Student: The target is a RING-type domain-containing protein from Isochrysidales, possibly just one domain of it.

Target sequence: MGNQASAGRPPQVSPEHLRPSPKVSQRAEFDERALRRAILERRLAPCTRGQDEASPHLDECPICMLNFPGGLNRSSCCKQPICTECYLQVAPRMSSRGVSCPFCKKDNYTVGYFGPPSAAARAKARQEEQLALASARKEPEPARGN

Starting binder: DDRRFRILHRIFIRIRAGRARRRKFIDSVVDQILEKIGFRRIKSRRARKRLRKELRRLVKRILRIIFHRFLRRLNQ

Here is the predicted structure of the unmutated complex.
Amino acid sequence: MGNQASAGRPPQVSPEHLRPSPKVSQRAEFDERALRRAILERRLAPCTRGQDEASPHLDECPICMLNFPGGLNRSSCCKQPICTECYLQVAPRMSSRGVSCPFCKKDNYTVGYFGPPSAAARAKARQEEQLALASARKEPEPARGN
Amino acid sequence: DDRRFRILHRIFIRIRAGRARRRKFIDSVVDQILEKIGFRRIKSRRARKRLRKELRRLVKRILRIIFHRFLRRLNQ
């Protein structure tokens, strides 16, 4: 029986959002109690159901490409977002030890969760993305090296 | 195994490059699949829209599975 005596109300986290989907929970080795605590203490984003369609109040996880309400986790190193289910695939022990950031490859990958961004912050991020995309169109793409 | 790693790495770089580039990459994969299955033979515009939407969802799902496996290999 969960108790959030230290947390203010609302919003409450629905019980189904305190754990990943069954496919993830059966395939990843993680401590379910530790995950529940991390979500309730707002150290990780709730495991809400990802949506295929983008919308102004949702944020996209770059790994699964699903859209989530309530904001996503952010890496401390490069500020890239990640949903909790994808985070558990990268760091199933929920520890930075021996884990490299999947985006910038820095060691000791850590994430933080700071709730949903404001509508203004979301609009600013989309504007910056559109400007970055427009700049990429003006410059020749680099050679297909890799 | 080196070949698979390089292919997955190239795909992963494109996905981390930003939402717009991820969208273009997905749409490119979808367009290639639609071309191979003769998508233009479908006369109904509504049916074509549904097929494209469902195929995009399927491609995203498959890529998610591939990326999760790739990420597990990176941290082992």
């Amino acid at each position: 029986m969960g108790n959030q005596a230290s947390a203010g109300r609302p919003p409450q986290v629905s019980p189904e959002h305190l754990r990943p989907s069954p496919k993830v929970s059966q395939r990843a080795e993680f401590d379910e109690r530790a995950l529940r605590r991390a979500i309730l203490e707002r150290r990780l984003a709730p495991c809400t159901r990802g949506q295929d369609e983008a919308s102004p109040h949702l944020d996209e996880c770059p790994i699964c490409m699903l859209n989530f309400p309530g904001g996503l986790n952010r890496s401390s190193c490069c500020k890239q977002p990640i949903c909790t289910e994808c985070y558990l695939q990268v760091a199933p022990r929920m520890s930075s030890r021996g884990v490299s950031c999947p985006f910038c490859k820095k060691d000791n990958y850590t994430v933080g969760y700071f709730g949903p961004p404001s509508a203004a912050a979301r609009a600013k991020a989309r504007q910056e993305e559109q400007l970055a995309l427009a700049s990429a169109r003006k410059e020749p793409e680099p050679a297909r090296g890799n | 195994d080196d070949r698979r790693f390089r292919i997955l790495h190239r795909i992963f770089i494109r996905i981390r490059a930003g939402r717009a580039r991820r969208r273009k990459f997905i749409d490119s994969v979808v367009d290639q699949i639609l071309e191979k299955i003769g998508f233009r033979r479908i006369k109904s515009r509504r049916a074509r829209k549904r097929l494209r939407k469902e195929l995009r969802r399927l491609v995203k799902r498959i890529l998610r599975i591939i990326f999760h496996r790739f990420l597990r290999r990176l941290n082992q």

What is the site like?

Tutor: Target loops present nonpolar Ile63, Pro102 and Phe103, beside strand residue Met65 and helical Val90. Acidic Asp52, Glu53, Glu60 and Glu129 also line the site. The binder meets it with three helices, mostly the third. All structures and effects here come from computation, not experiment.

Student: What does R57Y+K60F do?

Tutor: Predicted binding is much weaker. In the third helix, binder Arg57 forms a salt bridge with target Asp52, and binder Lys60 lies against target Met65. The aromatic replacements remove charge and add bulk, but with no reliable pose, the cause is uncertain. The start remains the working design.

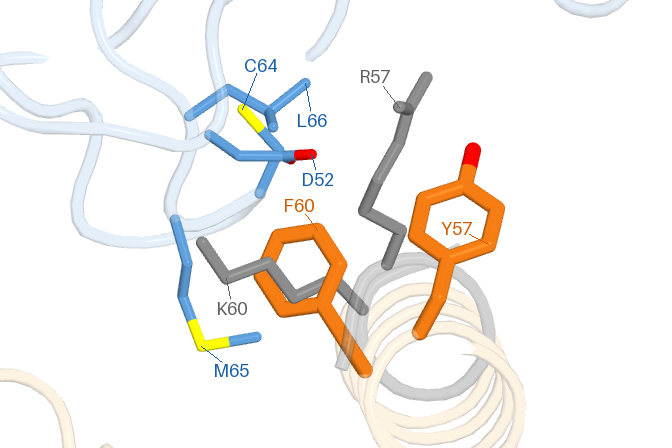
R57Y+K60F near target Asp52 and Met65, with old side chains gray, new ones orange and target residues blue. Dashes in these pictures mark polar contacts in a single prediction; the description keeps to bonds found in a majority of the models.

Student: And R57H+N75S?

Tutor: That is predicted to be harmless, though no improvement, so it is dropped. Binder His57 still touches target Asp52 and hydrogen-bonds to Glu53, perhaps offsetting the lost salt bridge. Near the binder's end, Asn75 hydrogen-bonds to the backbone of target Ser100, whereas the shorter serine only grazes Gln89 and Val90.

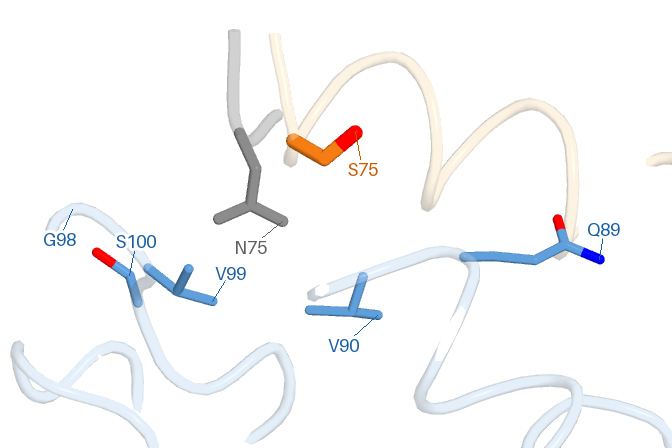
N75S beside target Gln89, Val90 and Ser100.

Student: What about R16M+D27E?

Tutor: This variant is expected to be a stronger binder and becomes the working design. Arg16, in the binder's first helix, touches target Phe103 and hydrogen-bonds to its backbone, while methionine only brushes target Pro62. The pose shifts, bringing binder Ile13 and Ala17 against Phe103, so removing a long charged chain may let the helix settle there. Binder position 27 has no lasting contact either way, but the edits' effects can't be separated.

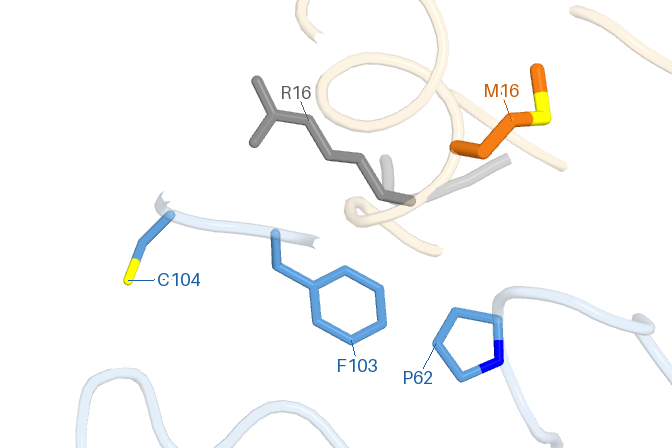
R16M near target Pro62 and Phe103.

Student: How does A17V+R22W fare?

Tutor: It is strongly disfavored by the calculation and discarded. Binder Val17 touches target Phe103 as alanine does. Arg22, in the binder's second helix, lies along target Pro62 and Met65 and pairs its charge with Glu60. Tryptophan retains only Met65, and binder Arg19 also loses its salt bridge to target Glu129. The lost charge pairs are a plausible cause.

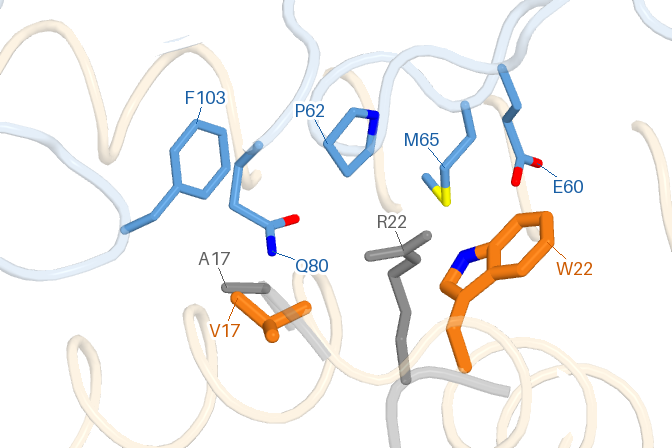
A17V+R22W with target Glu60, Pro62, Met65 and Phe103.

Student: What happens with R19T+K53E?

Tutor: Predicted binding is about the same, so the working design stands. Binder Thr19 gives up arginine's salt bridge to target Glu129, but also escapes the like charge of target Arg126. Reversing binder Lys53's charge ends its pairing with target Glu53, and the bridge from binder Arg57 to target Asp52 goes too. These pairs appear dispensable, perhaps because water competes for exposed charges.

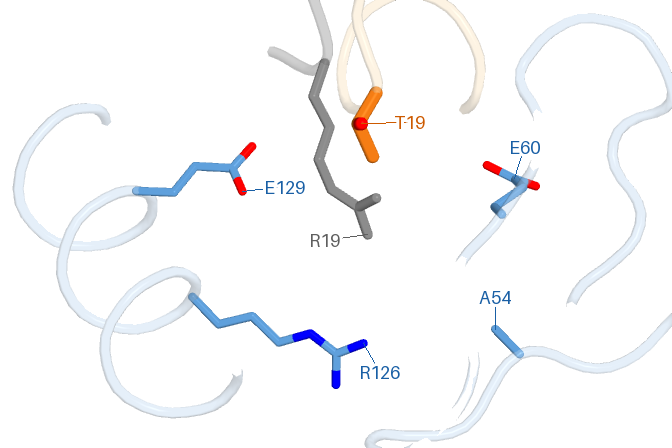
R19T near target Arg126 and Glu129.

Student: And I13D+R72L?

Tutor: The calculation has no real preference, and neither edit is kept. Binder position 13 trades nonpolar contact with target Phe103 for a salt bridge to Lys105. Binder Leu72 removes a positive charge near target Arg27. The pose shifts, with binder Met16 settling against target Pro62 and Ile63, so gains and losses may cancel.

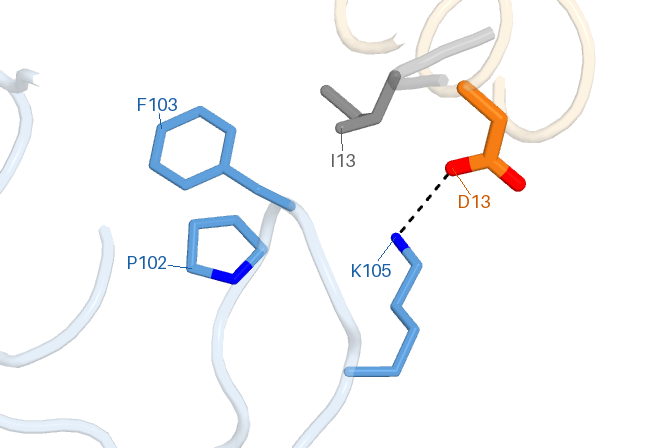
I13D beside target Pro102, Phe103 and Lys105.

Student: What does I13Q+E27N give?

Tutor: It is about as likely to bind, by the model, and is set aside. Binder Gln13 only skims target Pro102 and Phe103, and binder Asn27, like the glutamate, has no stable partner. Binder Met16 gains contact with target Pro62, Ile63 and Phe103, possibly covering for the isoleucine.

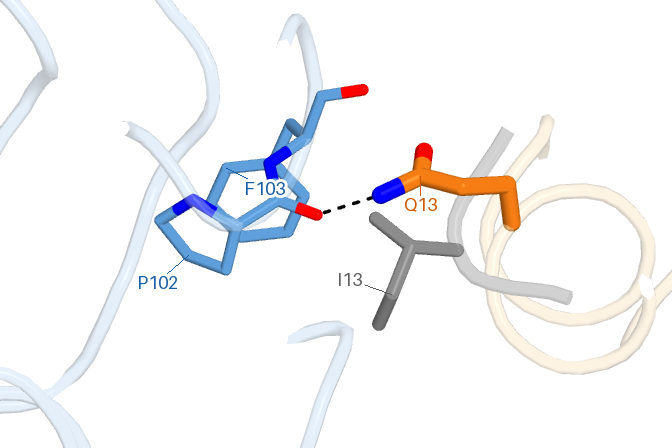
I13Q near target Pro102 and Phe103.

Student: What about R46E+R64Q?

Tutor: The pair is predicted to be helpful, and both edits enter the working design. In the third helix, binder Arg64 touches target Cys64 and Leu66 and hydrogen-bonds to the Cys64 backbone. Glutamine instead rests against Ile63 and Cys64, where a shorter, neutral chain may fit well. Binder position 46 makes no consistent contact, though glutamate lowers the binder's large positive charge. Either edit could be responsible.

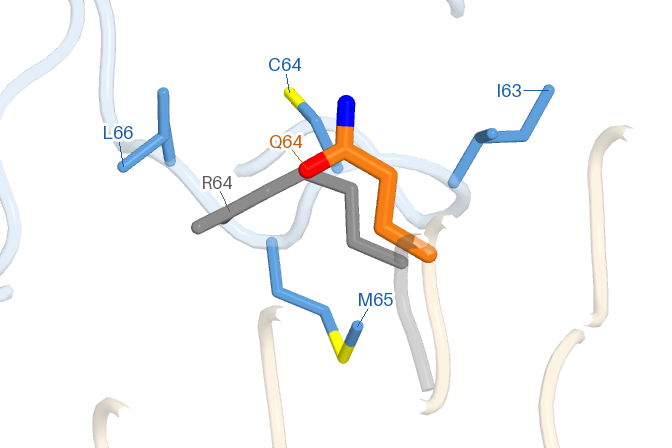
R64Q beside target Ile63, Cys64 and Leu66.

Student: And R22E+L74I?

Tutor: That variant is far less likely to bind, by the model, and is rejected. It swaps target Glu60's partner, binder Arg22, for an acid that would probably repel it. Binder Leu74 has no regular contact to lose. Position 22 is the likelier culprit, but no trustworthy pose emerges to support that.

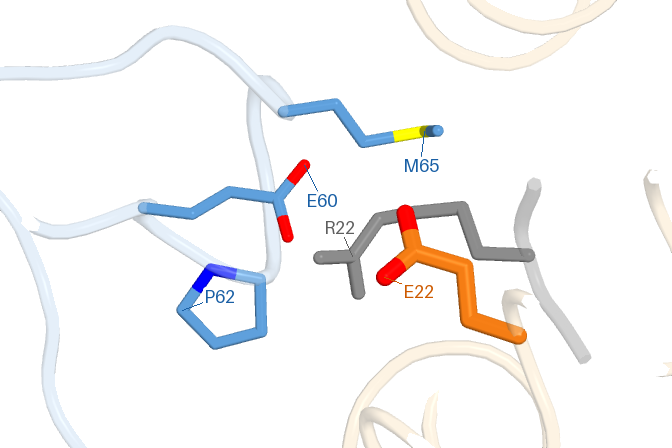
R22E near target Glu60, Pro62 and Met65.

Student: How about R57Q+L71F?

Tutor: Predicted binding is stronger, making this the working design. Binder Gln57 replaces the salt bridge to target Asp52 with a hydrogen bond. Binder Leu71 touches target Pro102, and the larger phenylalanine spans both Val90 and Pro102. Binder Phe67 now reaches Pro102 too. Fuller coverage of this nonpolar patch may explain the gain, though neither edit appears alone.

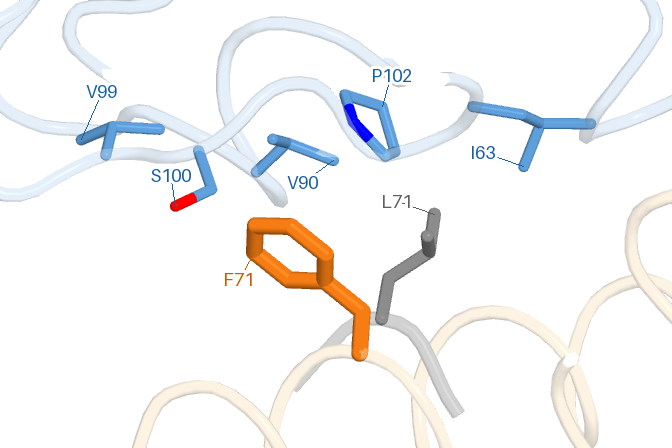
L71F with target Val90 and Pro102.

Student: What comes of K24A+F67I?

Tutor: It is predicted to be very harmful and isn't retained. Binder Lys24 only grazes target Ala136, so alanine gives up little. Binder Phe67, however, lies against target Ile63, Pro102 and Phe103, while isoleucine scarcely reaches Ile63. The pose shifts, and binder Ile13 leaves Phe103. The broad ring probably anchors the third helix.

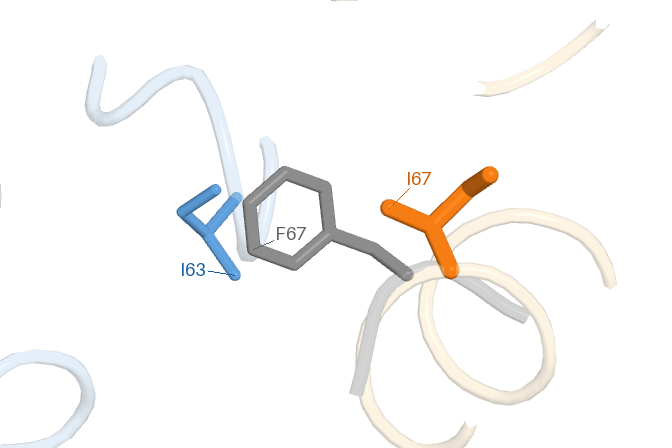
F67I near target Ile63, with the old binder laid onto the new pose.

Student: And H68Y+F71I?

Tutor: The calculation is roughly indifferent, so the working design stays. Binder Tyr68 meets target Ile63 and Gln89 as histidine does, and binder Ile71 still touches target Val90 and Pro102. Binder Phe67 loses Pro102, but binder Leu74 and Asn75 pick up target Ser100 and Val99. Position 71 apparently needs no aromatic ring in this setting.

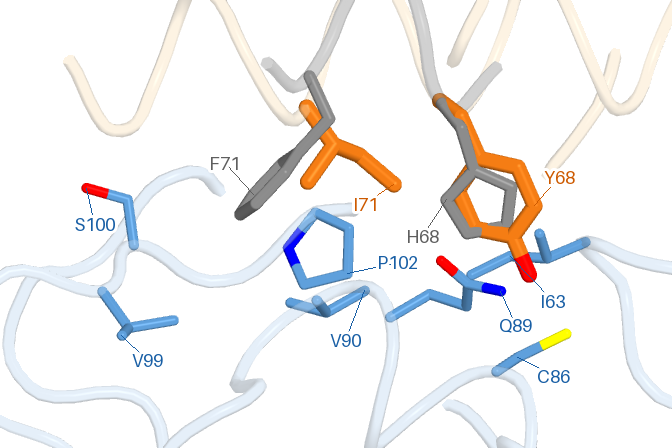
H68Y+F71I with target Ile63, Gln89, Val90 and Pro102.

Student: What does Q64R+L74M do?

Tutor: These edits are predicted to be harmless, but bring no gain and are left out. The restored binder Arg64 touches target Cys64 without Ile63, while binder Met74 reaches target Lys105, which leucine doesn't. Either these changes offset each other or glutamine's advantage is small.

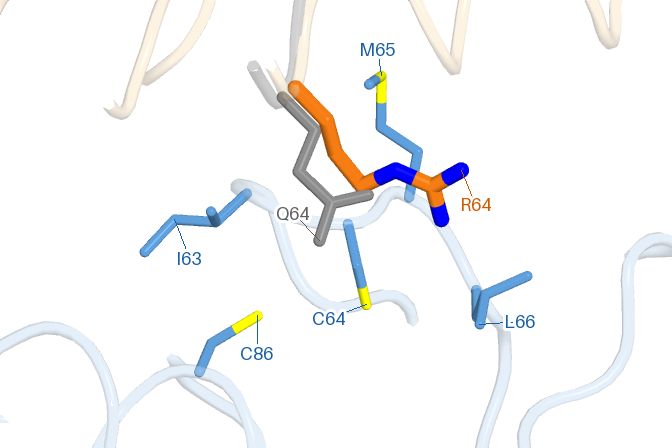
Q64R near target Ile63 and Cys64.

Student: What about A17H+R19S?

Tutor: This is expected to be a weaker binder, and it is not carried forward. Binder His17 keeps the backbone hydrogen bond to target Gln80 and adds one from its side chain, but loses alanine's contact with Phe103. Binder Ser19 gives up salt bridges to target Glu60 and Glu129, leaving a backbone hydrogen bond to Glu129. Threonine is tolerated there earlier, so histidine may contribute, although Arg19 now also has Glu60 to lose.

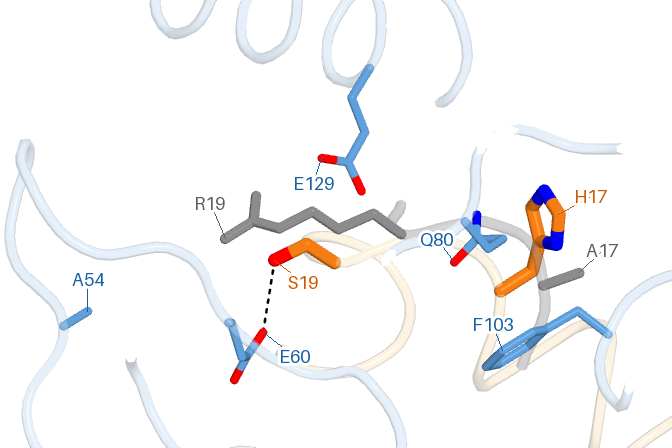
A17H+R19S with target Glu60, Gln80, Phe103 and Glu129.

Student: And R22G+Q57P?

Tutor: The calculation strongly disfavors it, so the working design is unchanged. Glycine removes the binder side chain that meets target Glu60, Pro62 and Met65. Proline cannot donate binder Gln57's hydrogen bond to target Asp52. Both residues also tend to destabilize helices, but without a dependable pose these remain possibilities.

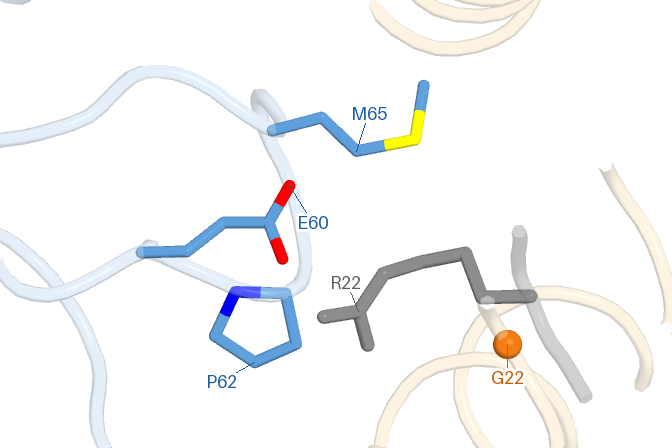
R22G near target Glu60, Pro62 and Met65.

Student: How does R22L+F71Y fare?

Tutor: Predicted binding is far weaker, and both edits are dropped. Binder Leu22 keeps target Met65 but loses Glu60 and Pro62, and binder Ala17 leaves target Gln80 and Phe103. Binder Tyr71 retains target Val90 and Pro102 and adds a hydrogen bond to the Ser100 backbone. That points to losing Arg22 as the likelier cause.

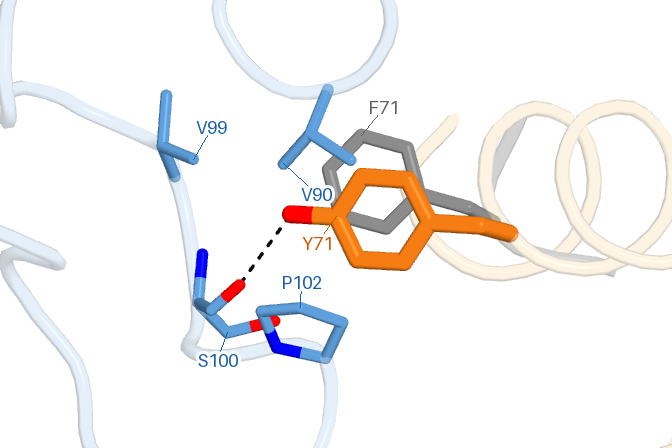
F71Y beside target Val90, Ser100 and Pro102.

Student: Which design is best overall?

Tutor: The one carrying R16M+D27E+R46E+R64Q+R57Q+L71F. It is expected to be a much stronger binder than the start, and its interface is predicted with confidence.

Final binder: DDRRFRILHRIFIRIMAGRARRRKFIESVVDQILEKIGFRRIKSREARKRLRKELRQLVKRILQIIFHRFFRRLNQ

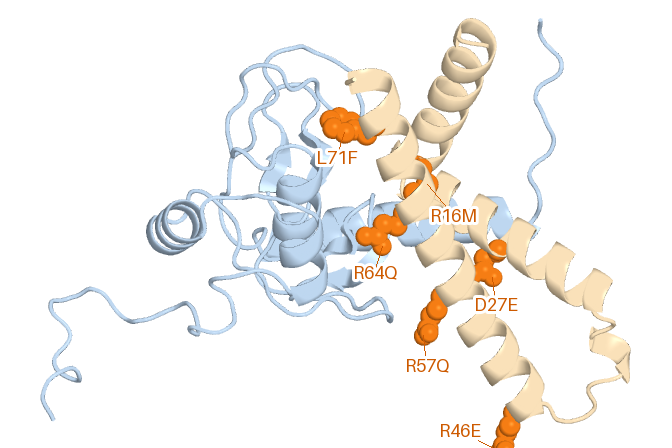
The final complex, with the target pale blue, the binder pale orange and side chains that differ from the start as orange spheres.

Student: So what does this target want from a binder?

Tutor: The predictions favor nonpolar coverage with one well-placed positive charge, though the edits come in pairs, so each position's role is inferred. Binder Phe67 spans target Ile63, Pro102 and Phe103, and phenylalanine or isoleucine at binder position 71 covers target Val90 and Pro102. Binder Arg22 supplies the charge for target Glu60 while lying along Pro62 and Met65. Every variant replacing it is strongly disfavored.

On the binder's first helix, the predictions favor methionine at 16 and small Ala17 beside target Phe103. On the third, neutral glutamines suit 57, by target Asp52, and 64, by target Ile63 and Cys64. Binder positions 13, 53, 68, 72, 74 and 75 look more forgiving. The calculation argues against replacing Arg22 or shrinking Phe67 and, less certainly, against glycine or proline within these helices, aromatics at both 57 and 60, or a bulky 17 alongside a short 19.